# Reshaping a minibinder's interface with a Streptomycetaceae methyltransferase

The surface this binder covers is a patchwork of loops and helices, with exposed tryptophan, methionine and proline side chains set among polar and charged groups. It belongs to a methyltransferase type 11 domain-containing protein from Streptomycetaceae, and the binder is an 87-residue miniprotein with three helices.

Target sequence: MYDTKAHAYSFGPVAAQYQAARPSYPDALFDELERLTGRPLAGADALDVGAGTGIATRLLAGRGARVVAVEPSEGMAAVLREVSPGIPVVKATGDELPFHDASVDLVTYAQAFHWTDPERSIPEAVRVLRPGGALAVWWNVKDLQVPWLAAQQERLRAALPSYQHTGRGNSRPEALTASGLEVRTARLRWQRTIPVDQLVDDLTSRSYFAVLEPEQRAPVLAAEREALLAEFPDGLVVEPYQLDVFVLPRP

Starting binder: MKDIEEFIKDAKEFFKEVDKDLKNNPDKLEEILRRTDEFKEEFKDIRREEYKKPDSDLSYDEYEKFYDVYDYLLELREYVKNRIKRQ

Computed backbone of the complex, before any changes:
């Protein structure tokens, strides 16, 4: 049997599936960005740095910002271009932004600042910002004080030899708070509901599963599905999140 | 400098070594921290050079693994530092 349709859609179906599965951000985040910057997003020239597949990029554009996505990874940028064909993509990192001094109003890092060298990325953000513009950085982390998440972490730690989870996720704000710039902050709580199987599939992509051979992974994943279904009998997991937001105005 | 696939492979082997040492060899915590920091710097170097490539045949999933390795290095680093502090 020859499947020419599968080949023709290999890129599109993966991109569409991935966008449907990834967490978004609540409207309140963008309300807080406007509050902390003191400026509307509508009409702002914005760089979304480390844009990945463009989740935050599209949400900023939906608020009326003129957004350019900055993403060094061609595999990521290709998905972004496919799902957001009207949004420009520039291949770069935040450590070296190919934009003129004082050319934008907003520089954002959505779940991406921790991948940069802050000794380079913070001065680069300040350089490209107009006076009165701002650098905005946020992290979206699961709230491990919620009992079912704490229980999941204990199961994973018991089953996975290299599993180490500190509760901070990727939130690493220390370089921002040590920068010498004013830092304005907000913390939001929000949640989403996803199918148990989507959560379990997400676990399979994690590096801490990489220490197990595929055959060893199957019983761990099966046990986790069973435990989640015991907690969520309808198969729908309520994932609670904490959003930590940092806005640094350019003087 | 390693390519992305080689970096992922080496990091996975490091994670296996760390798993054994965290359980059995607390005198290696400082070495684990140092090697974790070396992997973190290597990630940043590779990522910084990535945009200079005119084309790449790596898929979205391969880049996701690359970024996930770094995210795990951050968690590991914090855990190891806390273990050292408690000794």
């Amino acid at each position: 049997m020859y499947d020419t349709k599968a080949h023709a859609y290999s890129f599109g179906p993966v991109a569409a599936q991935y966008q449907a599965a990834r967490p978004s951000y609540p409207d309140a985040l963008f309300d807080e960005l406007e509050r902390l910057t003191g400026r509307p997003l509508a009409g702002a020239d914005a760089l979304d740095v480390g844009a990945g597949t463009g989740i935050a990029t599209r949400l900023l554009a939906g608020r009326g910002a003129r957004v350019v996505a900055v993403e060094p990874s061609e595999g990521m940028a290709a998905v972004l271009r496919e799902v957001s064909p009207g949004i420009p993509v520039v291949k770069a990192t935040g450590d070296e932004l190919p934009f003129h001094d004082a050319s934008v109003d907003l520089v954002t890092y959505a779940q991406a600042f921790h991948w940069t060298d802050p000794e380079r990325s913070i001065p680069e953000a300040v350089r490209v910002l107009r006076p009165g513009g701002a650098l905005a950085v946020w992290w979206n982390v699961k709230d491990l004080q919620v009992p079912w998440l704490a229980a999941q972490q204990e199961r994973l730690r018991a089953a996975l030899p290299s599993y180490q989870h500190t509760g901070r996720g990727n939130s690493r704000p220390e370089a921002l708070t040590a920068s010498g710039l004013e830092v304005r902050t907000a913390r939001l709580r929000w949640q989403r509901t996803i199918p148990v199987d989507q959560l379990v599939d997400d676990l399979t992509s994690r590096s801490y599963f990489a220490v197990l051979e595929p055959e060893q992974r199957a019983p761990v994943l099966a046990a986790e599905r069973e435990a989640l279904l015991a907690e969520f009998p309808d198969g729908l997991v309520v994932e609670p999140y904490q959003l930590d937001v940092f806005v640094l105005p350019r003087p | 400098m390693k390519d992305i696939e080689e970096f992922i492979k080496d990091a996975k082997e490091f994670f296996k070594e760390v798993d054994k040492d965290l359980k059995n060899n607390p005198d290696k915590l400082e070495e684990i921290l140092r090697r974790t920091d070396e992997f973190k710097e290597e990630f940043k170097d590779i990522r910084r050079e990535e945009y200079k490539k005119p084309d790449s045949d790596l898929s979205y999933d391969e880049y996701e693994k690359f970024y996930d390795v770094y995210d795990y290095l951050l968690e590991l680093r914090e855990y190891v530092k806390n273990r050292i502090k408690r000794q």

Every structure and binding change here is computed, with nothing measured at the bench. Each variant is compared with its parent, the best design so far. Mutations are always in the binder, and the partners they contact are target residues.

## Y51K and K53S

Y51, on helix 2, rests against target P72, K91, A92 and T93 and hydrogen-bonds to E96, while the loop residue K53 bonds to K91 through its backbone. The prediction for Y51→K/K53→S is a far worse binder.

K51 keeps P72 and forms a salt bridge with E96, and S53 retains the backbone bond. Farther away, binder D68 and Y72 lose some contact with target S207. Neither mutation can be blamed alone.

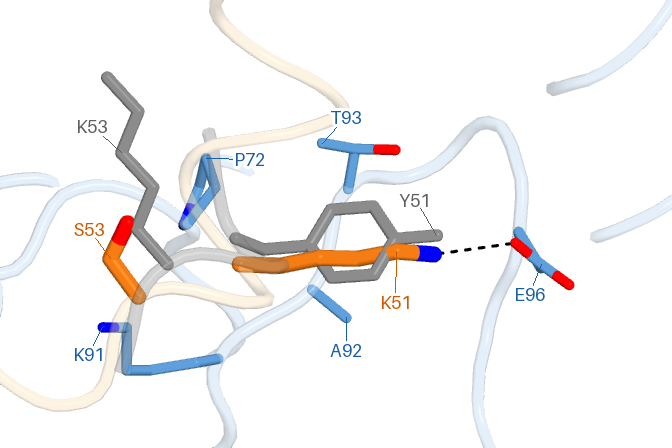
Y51→K/K53→S beside target P72, K91, A92, T93 and E96, with old side chains gray, new ones orange and target residues blue. Only one of the repeated predictions is pictured each time, with dashes for its possible hydrogen bonds; the text goes by what most predictions agree on, which may be fewer bonds.

## K44Y and E78Q

K44 only grazes target W115 and T116, whereas E78, on helix 3, hydrogen-bonds to T166 and pairs with R168 and R172. Carrying K44→Y/E78→Q, the binder is predicted to interact far more weakly than its parent.

No reliable bound structure emerges. Removing the charge beside the arginines may hurt, but so may the new tyrosine.

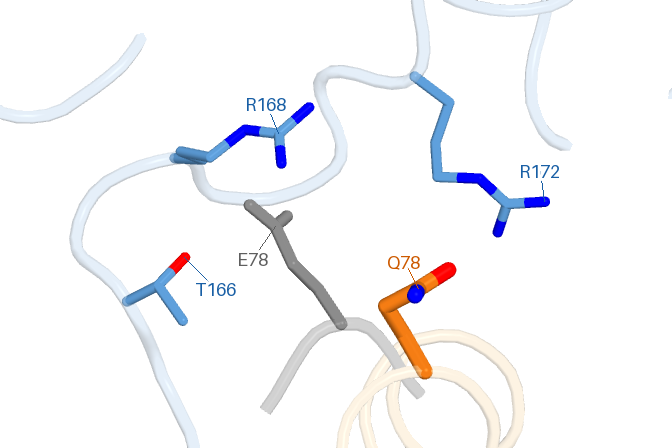
E78→Q with target T166, R168 and R172.

## K44Y and Y67T

The same mutation at the peripheral K44 now accompanies one at Y67, which reaches from helix 3 to hydrogen-bond with target S73 and lean on M76 and W115. One would expect K44→Y/Y67→T to bind much more weakly than the parent.

Again the binder's placement is uncertain. The shared K44→Y is a suspect, though it is not tested alone.

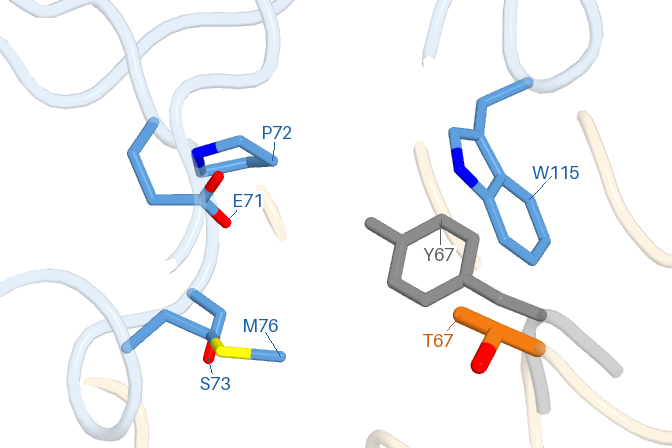
Y67→T with target S73, M76 and W115.

## Y70→S

Y70, on helix 3, lies against target H114 and W115 and hydrogen-bonds to the H114 backbone. With Y70→S, binding is expected to decrease relative to the parent.

Serine hardly reaches W115 and loses H114, which suggests that this patch needs a large side chain to cover it.

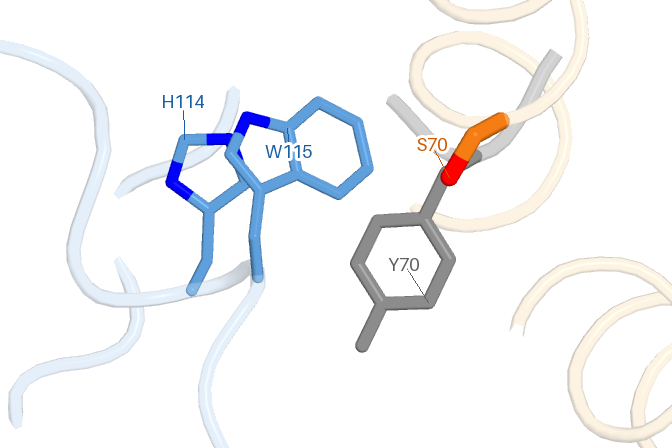
Y70→S with target H114 and W115.

## D71→Y

Next along the helix, D71 hydrogen-bonds to target H114, W115 and N170. Predicted binding strength for D71→Y is far lower than for the parent.

The complex cannot be modelled with confidence. A bulky, neutral ring probably suits this polar site poorly.

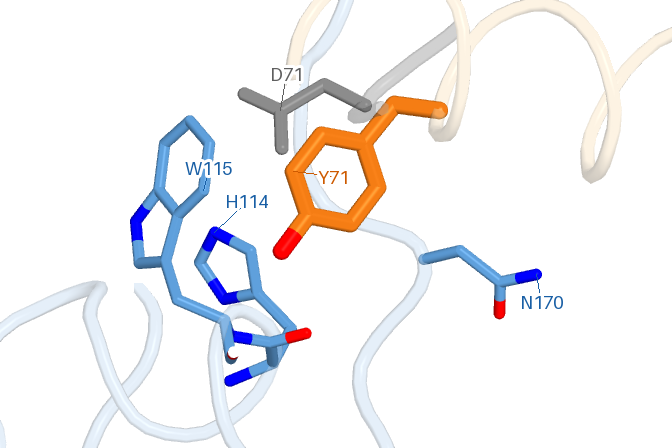
D71→Y with target H114, W115 and N170.

## Y51→A

This mutation removes the helix 2 ring that spans target P72 and K91 to T93, along with its hydrogen bond to E96. Y51→A comes out as a better predicted binder and becomes the parent.

Alanine still touches P72 and A92, and binder S56 gains contact with target E74. A small side chain may let this end of the helix settle more comfortably.

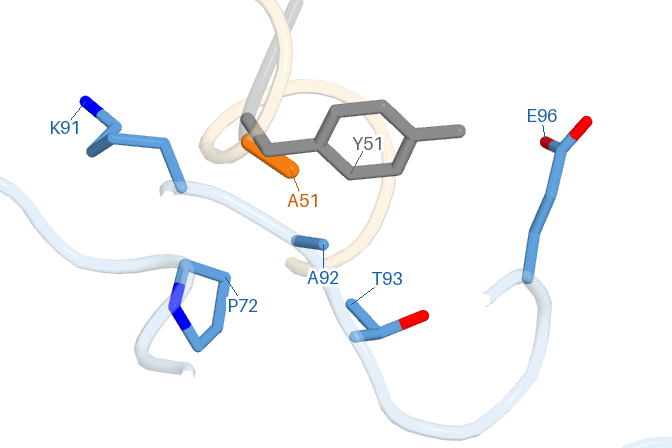
Y51→A with target P72, K91, A92, T93 and E96.

## E75→Y

E75, on helix 3, sits against target H165 and hydrogen-bonds to T166 and the backbone of G169. With E75→Y, the modelled interaction is far weaker than the parent's.

Tyrosine rests on Q164 and makes none of those bonds. The target loop probably prefers a carboxylate, which can accept several hydrogen bonds at once.

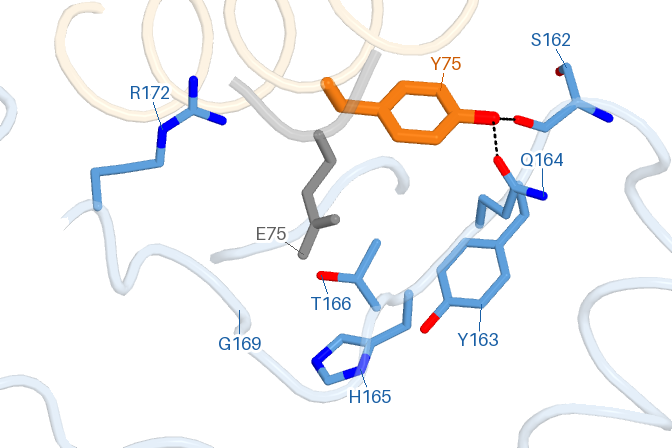
E75→Y with target Q164, H165, T166 and G169.

## D71→E

Here the acid that bonds to target H114, W115 and N170 grows by one carbon. One would expect D71→E to bind about as tightly as the parent, which stays in place.

Glutamate keeps only N170, and binder E78 loses its salt bridge to target R172. Retaining the charge may matter more than retaining each bond.

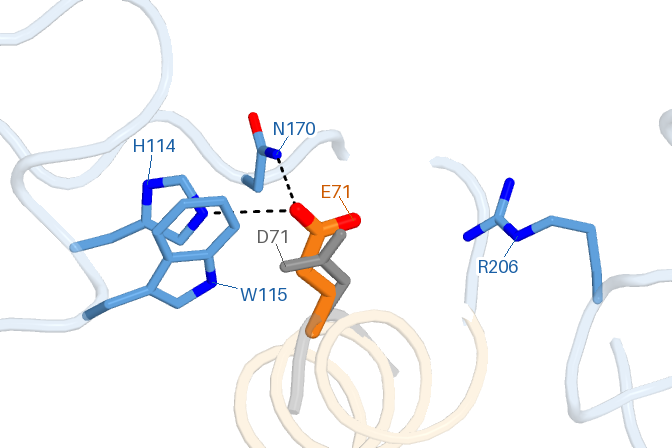
D71→E with target H114, W115, N170 and R206.

## E75→L

Leucine replaces the glutamate that hydrogen-bonds to target T166 and G169. With E75→L, binding is expected to fall sharply relative to the parent.

L75 merely brushes the loop. Its hydrocarbon side chain cannot hydrogen-bond, which likely accounts for the loss.

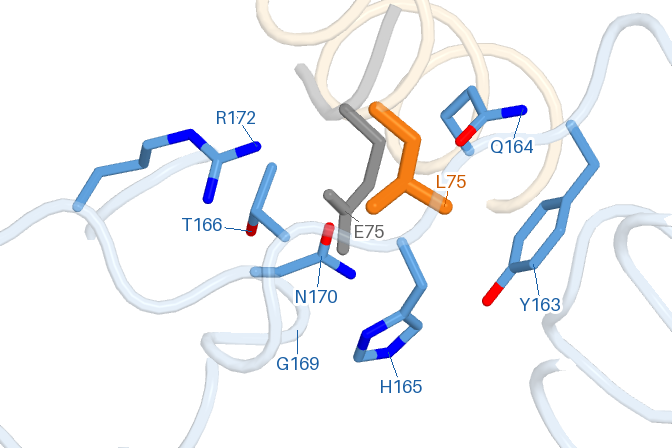
E75→L with target Q164, T166, G169, N170 and R172.

## E75→D/Y79→F

E75 holds the target loop around T166, and Y79, a helical turn away, touches Q164. Computed binding strength for E75→D/Y79→F seems level with the parent's, and the pair is not kept.

D75 trades its loop bonds for a salt bridge with R172, while F79 still meets Q164. The new ion pair may offset what is lost.

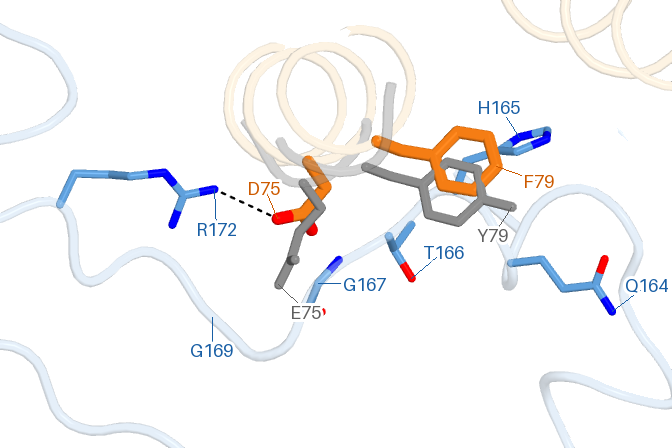
E75→D/Y79→F with target Q164, H165, T166 and R172.

## E64→D

E64, on helix 3, forms a salt bridge with target R22 and lies against M76. E64→D brings essentially no predicted change in binding, so the parent stands.

Aspartate gives up M76 but keeps R22, suggesting that the ion pair is the more useful contact.

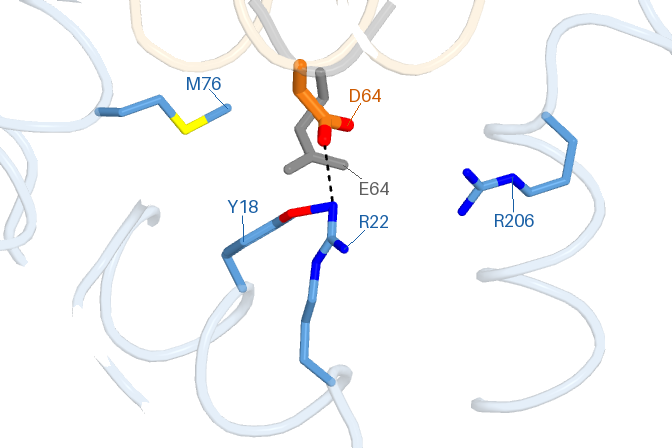
E64→D with target Y18, R22, M76 and R206.

## Y63→F/Y67→K

On helix 3, Y63 covers target S73, G75 and M76, while Y67 bonds to S73 and touches M76 and W115. Carrying Y63→F/Y67→K, the binder forms a stronger predicted interaction, and this variant becomes the parent.

The binder shifts on the target. F63 meets P72, S73 and M76, and K67 lies against W115. Binder L22, K44 and R47 gain contacts with target H165, D117 and the W115 backbone, respectively. The benefit may come from this repositioning, and neither mutation earns the credit alone.

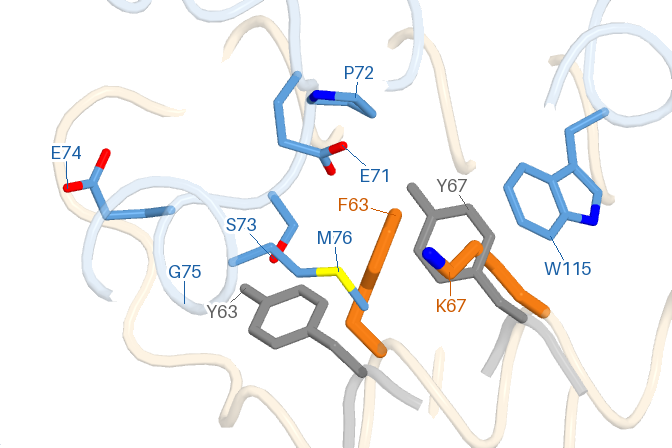
Y63→F/Y67→K with target P72, S73, G75, M76 and W115.

## E50→K/E64→D

E50, on helix 2, bonds through its backbone to target K91, and E64 still contacts R22 and M76. One would expect E50→K/E64→D to bind far more weakly than the parent.

No dependable binding arrangement is found. Since E64→D is tolerated in the previous parent, suspicion falls on placing a positive charge near target K91.

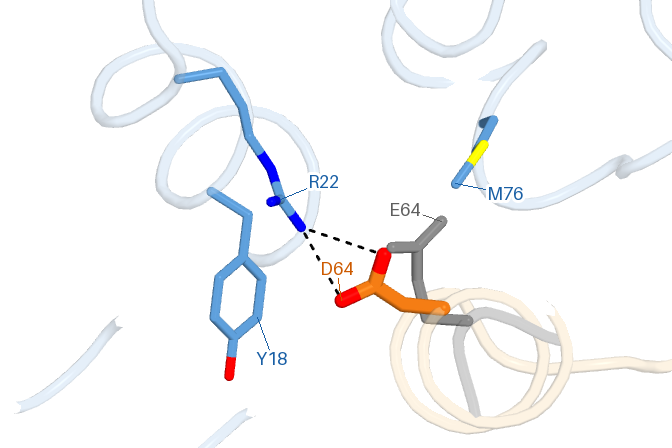
E64→D with target Y18, R22 and M76.

## E50→D/K53→Y

Both E50 and K53 use their backbones to hydrogen-bond with target K91. With E50→D/K53→Y, binding is expected to drop steeply from the parent's level.

Y53 keeps its bond, but D50 only skims P72, S73 and K91, and binder K44 and R47 lose contacts. Helix 2 may be seated less well, through either mutation or both.

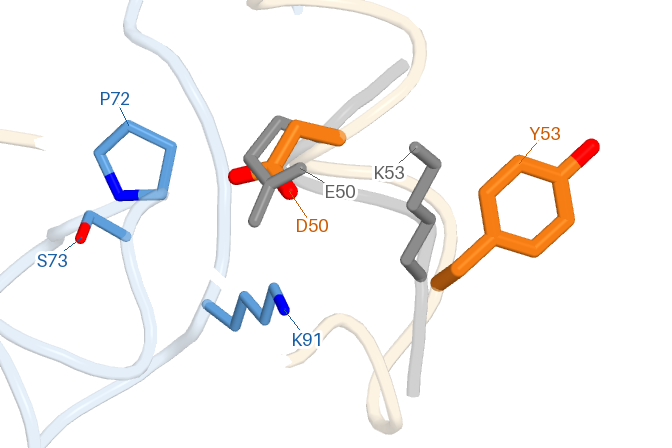
E50→D/K53→Y with target P72, S73 and K91.

## D71→N

In this parent, D71 hydrogen-bonds to target H114 and W115, and asparagine offers a similar shape without the charge. Predicted binding strength for D71→N is lower than for the parent.

N71 bonds to H114 and N170 and touches W115, so the contacts alone do not explain the decline. Alongside the glutamate and tyrosine variants, it points to a preference for negative charge.

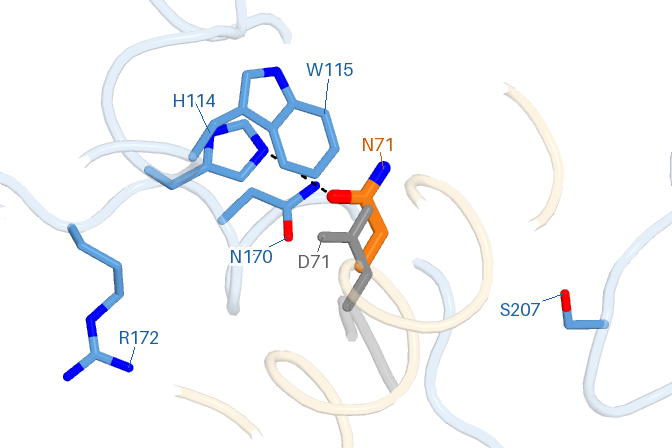
D71→N with target H114, W115 and N170.

## What this target wants from a binder

The best design carries Y51→A/Y63→F/Y67→K. It is predicted to bind far better than the starting binder, with a confidently modelled interface.

Final sequence: MKDIEEFIKDAKEFFKEVDKDLKNNPDKLEEILRRTDEFKEEFKDIRREEAKKPDSDLSYDEFEKFKDVYDYLLELREYVKNRIKRQ

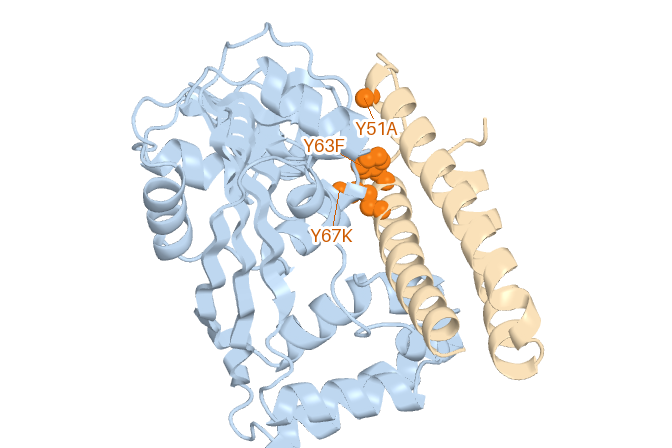
The whole final complex, with the target pale blue, the binder pale orange and side chains that differ from the start as orange spheres.

Binder helix 3 carries most of the interface. The predictions favor a large ring at position 70 against target W115, and acids at 71 and 75, facing target H114 and the loop around T166. Either acid at 64 can pair with target R22. They also favor binder F63 and K67 together, over target P72, M76 and W115.

On helix 2, the predictions favor a small alanine at 51, with E50 and K53 left in place beside target K91. They argue against serine at 70 and against neutral replacements at 71 or 75. Binder K44→Y, E78→Q and Y67→T also deserve caution, although the evidence against them, as against the changes at 50 and 53, comes only from paired mutations.